The target was a polymerase beta nucleotidyltransferase domain-containing protein from Archaea.

Target sequence: MNDSNYLNEIKKDLKKLDEFWVVVYGSVLSNYYIPHKSDIDIAIITQKREKTSNILIWENTWGAFSESLDIKIFELLPLSIKIEVIGNYQVIFGNPLEISEYFYHYRAIWKDMVHRIESNRFKNIEEKITLLEQREK

Starting nanobody (VHH), numbered sequentially along the chain: QLQLVESGGGLVQAGGSMRLSCAASGSIDDVLMGWHRQAPGKQRELVAAIIKTGIYYDDSVKGRFTISRDNTKNTVYLQMNSLKVEDTAVYYCARVELKGYILRKYWGQGTQVTVSS

This is the structural model for those sequences.
Amino acid sequence: MNDSNYLNEIKKDLKKLDEFWVVVYGSVLSNYYIPHKSDIDIAIITQKREKTSNILIWENTWGAFSESLDIKIFELLPLSIKIEVIGNYQVIFGNPLEISEYFYHYRAIWKDMVHRIESNRFKNIEEKITLLEQREK
Amino acid sequence: QLQLVESGGGLVQAGGSMRLSCAASGSIDDVLMGWHRQAPGKQRELVAAIIKTGIYYDDSVKGRFTISRDNTKNTVYLQMNSLKVEDTAVYYCARVELKGYILRKYWGQGTQVTVSS
């Protein structure tokens, strides 16, 4: 169920982030969300590849918002977590079509990774498990 | 265990200067080091941060405060000039590192800075 009252309140709380692309994901978008009891998962999309730039952006947001807001930098997330965000999100700030195009790139990487793992499925199961663990670390 | 120890705080007249130091028990290469402050009844806020690729200052302190570091001593400094009463707060040293995929933040115990008019 899409409850726009909660999203409008989140948007007001996050106004300082309107220079970035910002999405909500996770339980806030589900029928199981409990207002004021559940954490709200927020991803800031910086479009920056340099880790140190992203760390500085994260540091600049720390402490500026309620503890109920769980704020992450999308570009610092492991690919598997990026795919969770991409799979079910709503845009708070930014152009939805541009964000969707940006996310498509990560979907393509994930598809290729899964295909490669499945193509090697029966060669060496221990090696396959190790490969999956390395990618998620 | 990693420790951050702040020093240099105290009482100072408005318009004066003060230098804070933060000694780390481990290397500060390739991590973000920062200073936060918390005035009574207010949220802790970032004042300045330094990382290999850049420096950040809050607008309220830009031009008055200077963050620097000495990697051989594993120490970060905050030089505070032209101090105002509104700069009164507990100042905390912070270290942020990316370990694997997780951002970890470590805090010092804080040092009180009091600016009297």

Nothing here was measured; every structure and every effect on binding was predicted.

## Mutant 1: G100->D

According to the prediction, G100->D made the binder better at holding the target. Neither the glycine nor the aspartate at this CDR3 position kept a lasting contact with the target, so contacts did not explain the gain. Replacing a flexible glycine may have steadied the loop. This mutant became the template, the design on which the next mutation was made.

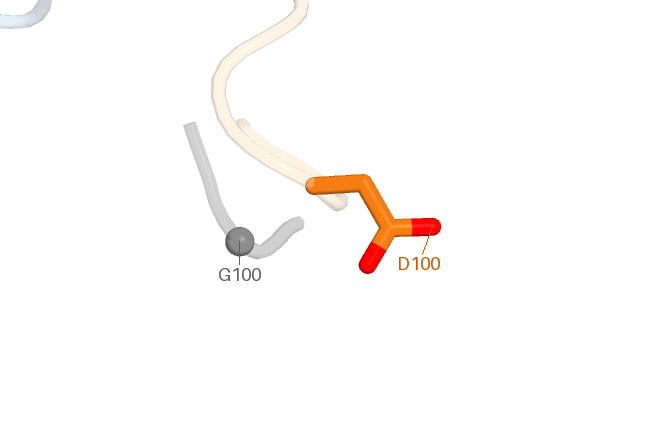
G100->D, with the old side chain in gray and the new one in orange; target residues, blue in the close-ups, were too distant to draw here. These views use one predicted model apiece and draw its polar contacts as dashes; a bond that most other predictions lack is treated as absent in the text.

## Mutant 2: Y56->R

Summary for Y56->R: a predicted setback. In CDR2, tyrosine and arginine both lay against target N60, but elsewhere binder L103 lost touch with target L76. A flat aromatic ring probably suited this spot better than a flexible, charged chain. The template kept Y56.

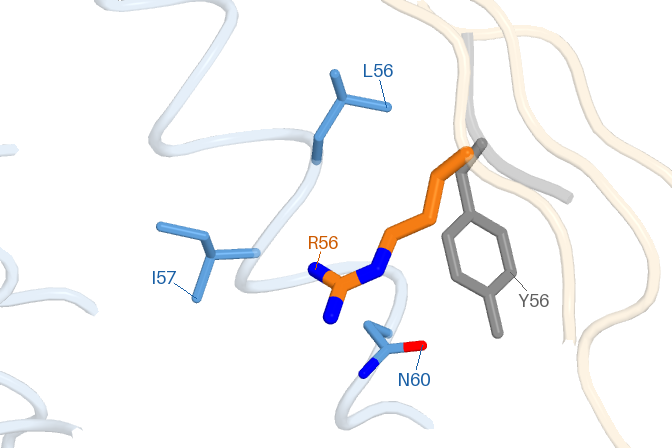
Y56->R beside target L56, I57 and N60.

## Mutant 3: Y101->R

When Y101->R was made, predicted binding went down. The CDR3 tyrosine had rested against target P78 and E133, forming a hydrogen bond to the latter. Arginine retained only P78. Although its positive charge could in principle pair with a glutamate, no salt bridge appeared, and the mutation was dropped.

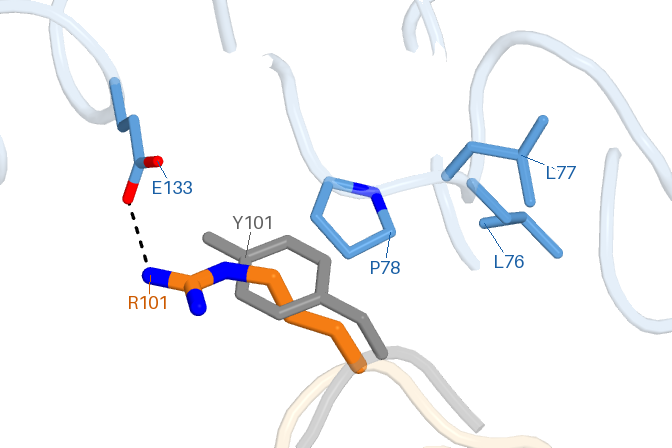
Y101->R with target L76, L77, P78 and E133.

## Mutant 4: L103->F

The prediction was that L103->F made the binder far worse at holding the target. The CDR3 leucine had nestled among target I55, W58 and L76, whereas the mutant could not be placed reliably on the target. Phenylalanine is also hydrophobic, so its larger, rigid ring was the likely problem. L103 stayed.

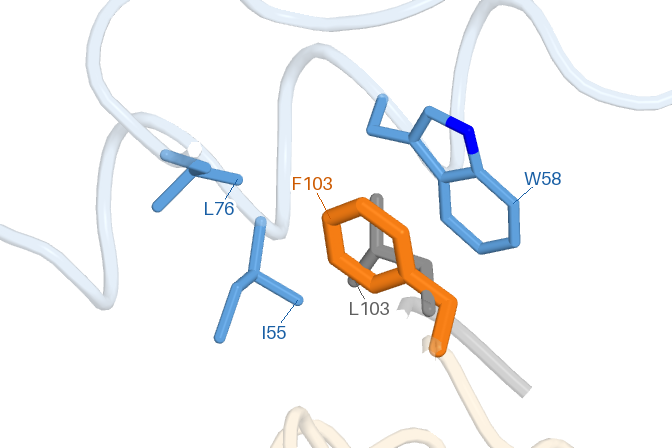
L103->F with target I55, W58 and L76.

## Mutant 5: I51->L

For I51->L, the computed verdict was a large setback. Isoleucine in CDR2 had touched target T52 and I55; with leucine, no trustworthy bound arrangement emerged. The two side chains are the same size but branch at different carbons, which suggested that exact shape mattered here. The template was unchanged.

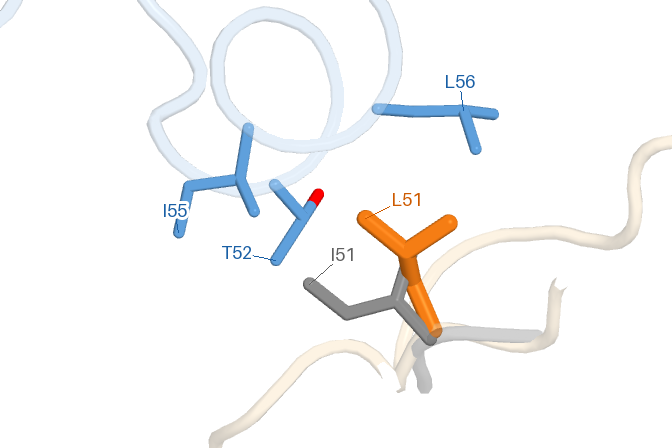
I51->L, laid onto the template's pose, with target T52, I55 and L56.

## Mutant 6: K52->G

With K52->G in the binder, modelled binding went up. The CDR2 lysine had leaned on target T52, and glycine gave up that contact, but binder Y56 gained a hydrogen bond to target N60. Removing the long side chain may have let the loop settle more favorably, outweighing the lost contact. The new template carried G100->D + K52->G.

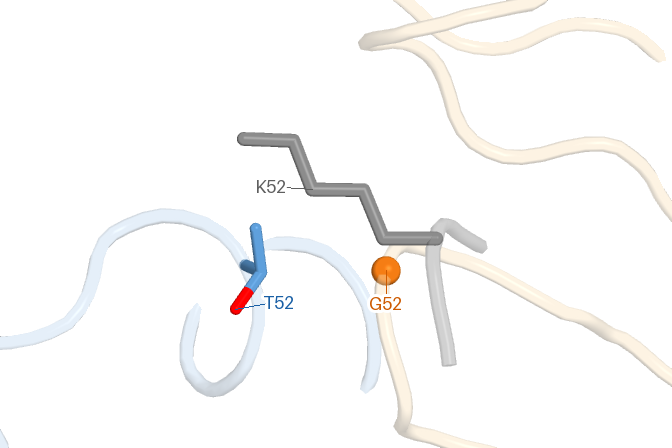
K52->G next to target T52.

## Mutant 7: Y101->L

As predicted, the binder's hold on the target with Y101->L was weaker. In this template, the tyrosine contacted target L77, P78 and E133 and hydrogen-bonded to E133. Leucine still reached P78 and E133, but lost L77 and had no hydroxyl for the bond. Together with the arginine result, this pointed to a preference for a ring with a polar tip. Y101 was retained.

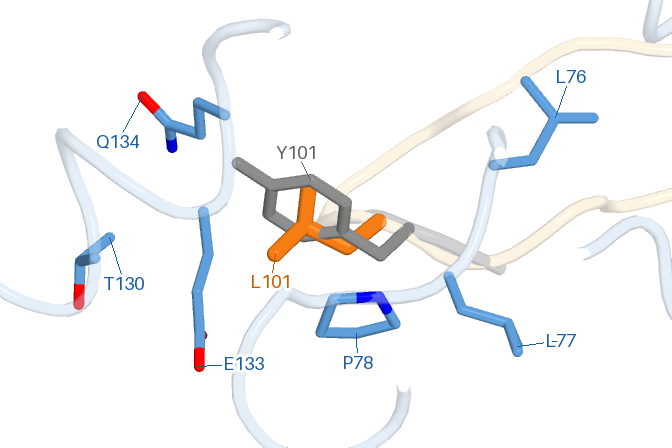
Y101->L among target L76, L77, P78, T130, E133 and Q134.

## Mutant 8: L32->D

Summary for L32->D: a severe predicted setback. The CDR1 leucine had sat against target I55, L56 and E59, and the aspartate mutant found no dependable position on the target. A negative charge was probably unwelcome beside hydrophobic side chains and a glutamate of like charge. The template kept its leucine.

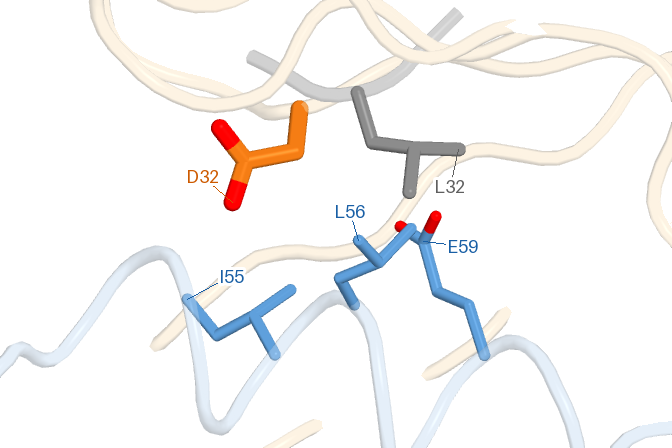
L32->D with target I55, L56 and E59.

## Mutant 9: G54->L

Once G54->L was introduced, predicted binding rose. Glycine at this CDR2 position had only grazed target L56, while leucine spread across target T52, S53 and L56. Elsewhere, binder K105 picked up a contact with target W58, and binder I51 lost one with target L56. The added side chain plausibly covered helix surface that glycine had left open. The template now carried G100->D + K52->G + G54->L.

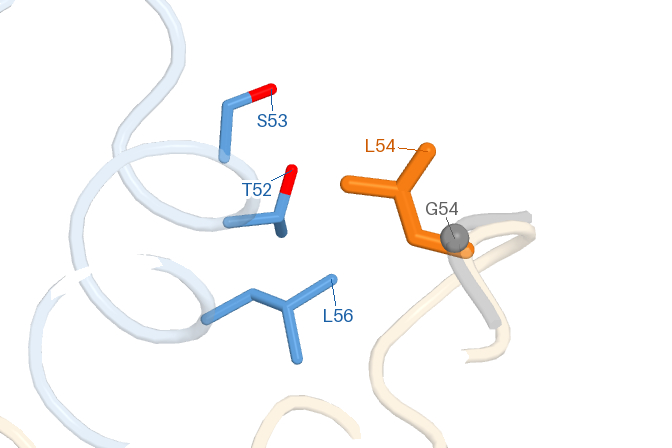
G54->L beside target T52, S53 and L56.

## Mutant 10: L32->Y

According to the prediction, L32->Y left the binder much less able to hold the target. Leucine's contacts with target I55, L56 and E59 gave way to a complex too uncertain to interpret. Since both a small acid and a large aromatic fared badly, the position seemed to need a medium-sized, nonpolar side chain. L32 remained.

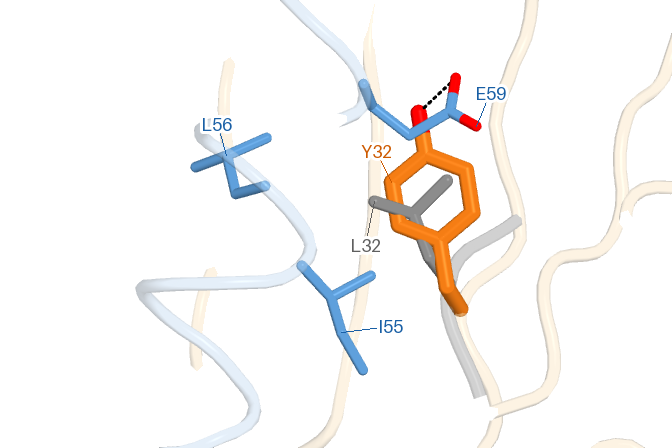
L32->Y with target I55, L56 and E59.

## Mutant 11: R104->K

In the computed comparison, R104->K amounted to a neutral change. Neither side chain at this CDR3 position engaged the target consistently, and the swap preserved the positive charge, which probably explained why so little happened. The template kept R104.

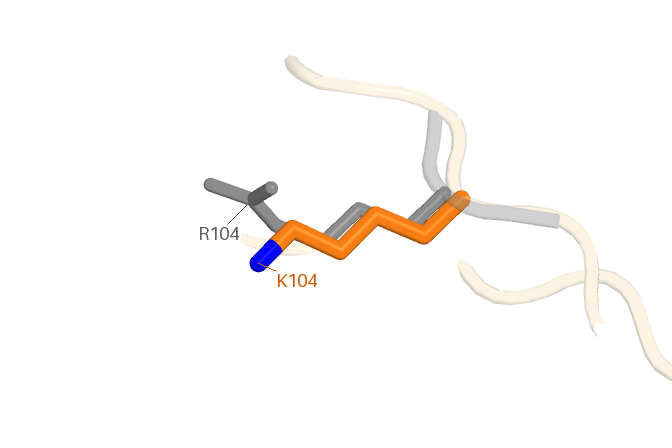
R104->K, with no target residue near enough to be drawn.

## Mutant 12: V96->Y

When V96->Y was made, predicted binding fell sharply. The small CDR3 valine had fitted against target I55 and W58, and with tyrosine the binder had no convincing placement. Either the ring's bulk or the burial of its hydroxyl could have been responsible. The mutation was not carried forward.

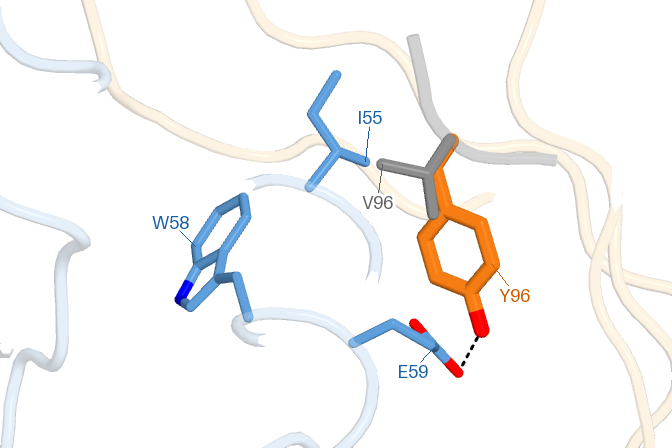
V96->Y with target I55, W58 and E59.

## Mutant 13: V96->F

V96->F was predicted to make the binder far worse at holding the target. Valine's fit against target I55 and W58 was again replaced by an unreliable complex. Phenylalanine lacks tyrosine's hydroxyl, so the shared result pointed to ring size more than polarity. V96 stayed in the template.

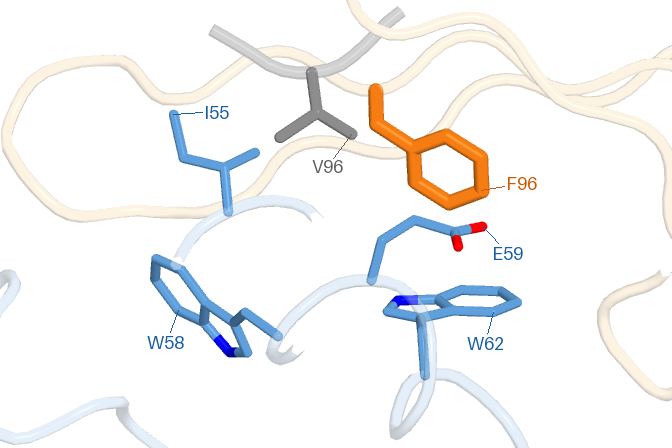
V96->F with target I55, W58, E59 and W62.

## Mutant 14: L103->Y

Summary for L103->Y: a large setback in the prediction. Leucine had contacted target I55, W58 and L76, but tyrosine held on to W58 alone. As with phenylalanine, an aromatic ring apparently could not match leucine's fit in this hydrophobic patch. The template was left as it was.

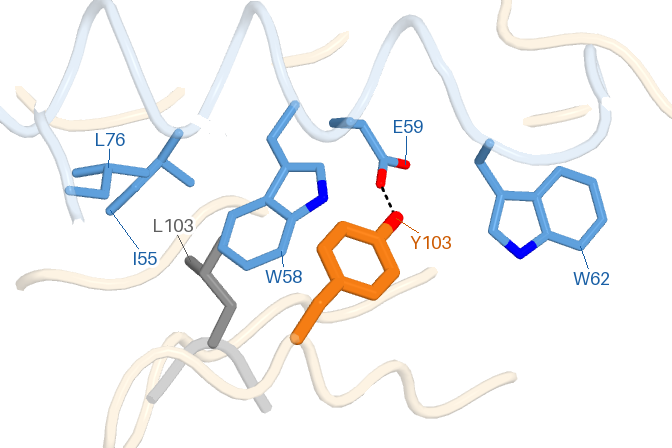
L103->Y among target I55, W58, E59, W62 and L76.

## Mutant 15: K105->R

With K105->R, predicted binding stayed about where it was. The CDR3 lysine had lain along target W58 and W62 and formed a salt bridge with target E59. Arginine preserved all of this and also pressed against E59, as did binder V96. The extra contacts brought no clear benefit, suggesting that either long, positive side chain could do the job. The template kept K105.

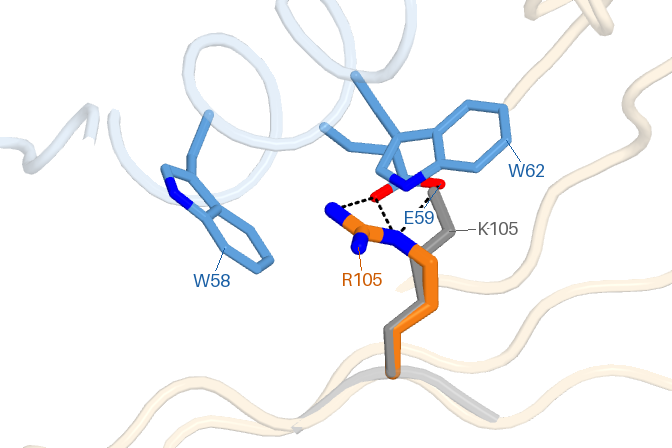
K105->R, with the template laid onto the mutant's pose, beside target W58, E59 and W62.

## The best design and what the target favored

The best design carried G100->D + K52->G + G54->L. It was predicted to bind far better than the starting nanobody, though its modelled interface was only moderately certain.

Final sequence: QLQLVESGGGLVQAGGSMRLSCAASGSIDDVLMGWHRQAPGKQRELVAAIIGTLIYYDDSVKGRFTISRDNTKNTVYLQMNSLKVEDTAVYYCARVELKDYILRKYWGQGTQVTVSS

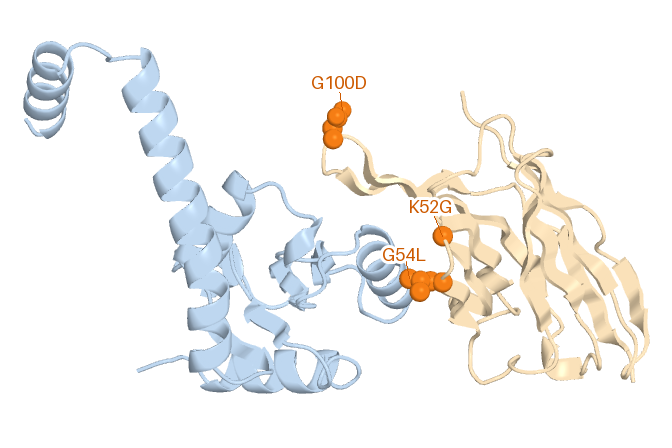
The whole final complex, with the target in pale blue, the binder in pale orange and the side chains that differ from the start as orange spheres.

The predictions favored a binder that covered the target's largely helical stretch from K51 to W62, along with nearby L76 and P78. Aliphatic side chains carried the center: binder L32, I51, V96 and L103 gathered around target I55, with V96 and L103 also meeting target W58. Leucine at binder position 54 added cover over target T52, S53 and L56.

Around that center, the predictions favored tyrosine at binder position 56, facing target N60, and at 101, facing target P78; the hydrogen bond from Y101 to target E133 appeared in earlier templates but not in the final interface. Position 105 accepted lysine or arginine for the salt bridge to target E59. Binder H36, R44, L46 and W107 in the framework and L98 in CDR3 also made contacts, but were never varied. Glycine at 52 and aspartate at 100 were favored without steadily touching the target.

The changes the predictions most opposed were aromatic rings at binder positions 32, 96 and 103, an acid at 32, and even the move from isoleucine to leucine at 51. Arginine at 56, and arginine or leucine at 101, carried smaller but clear penalties.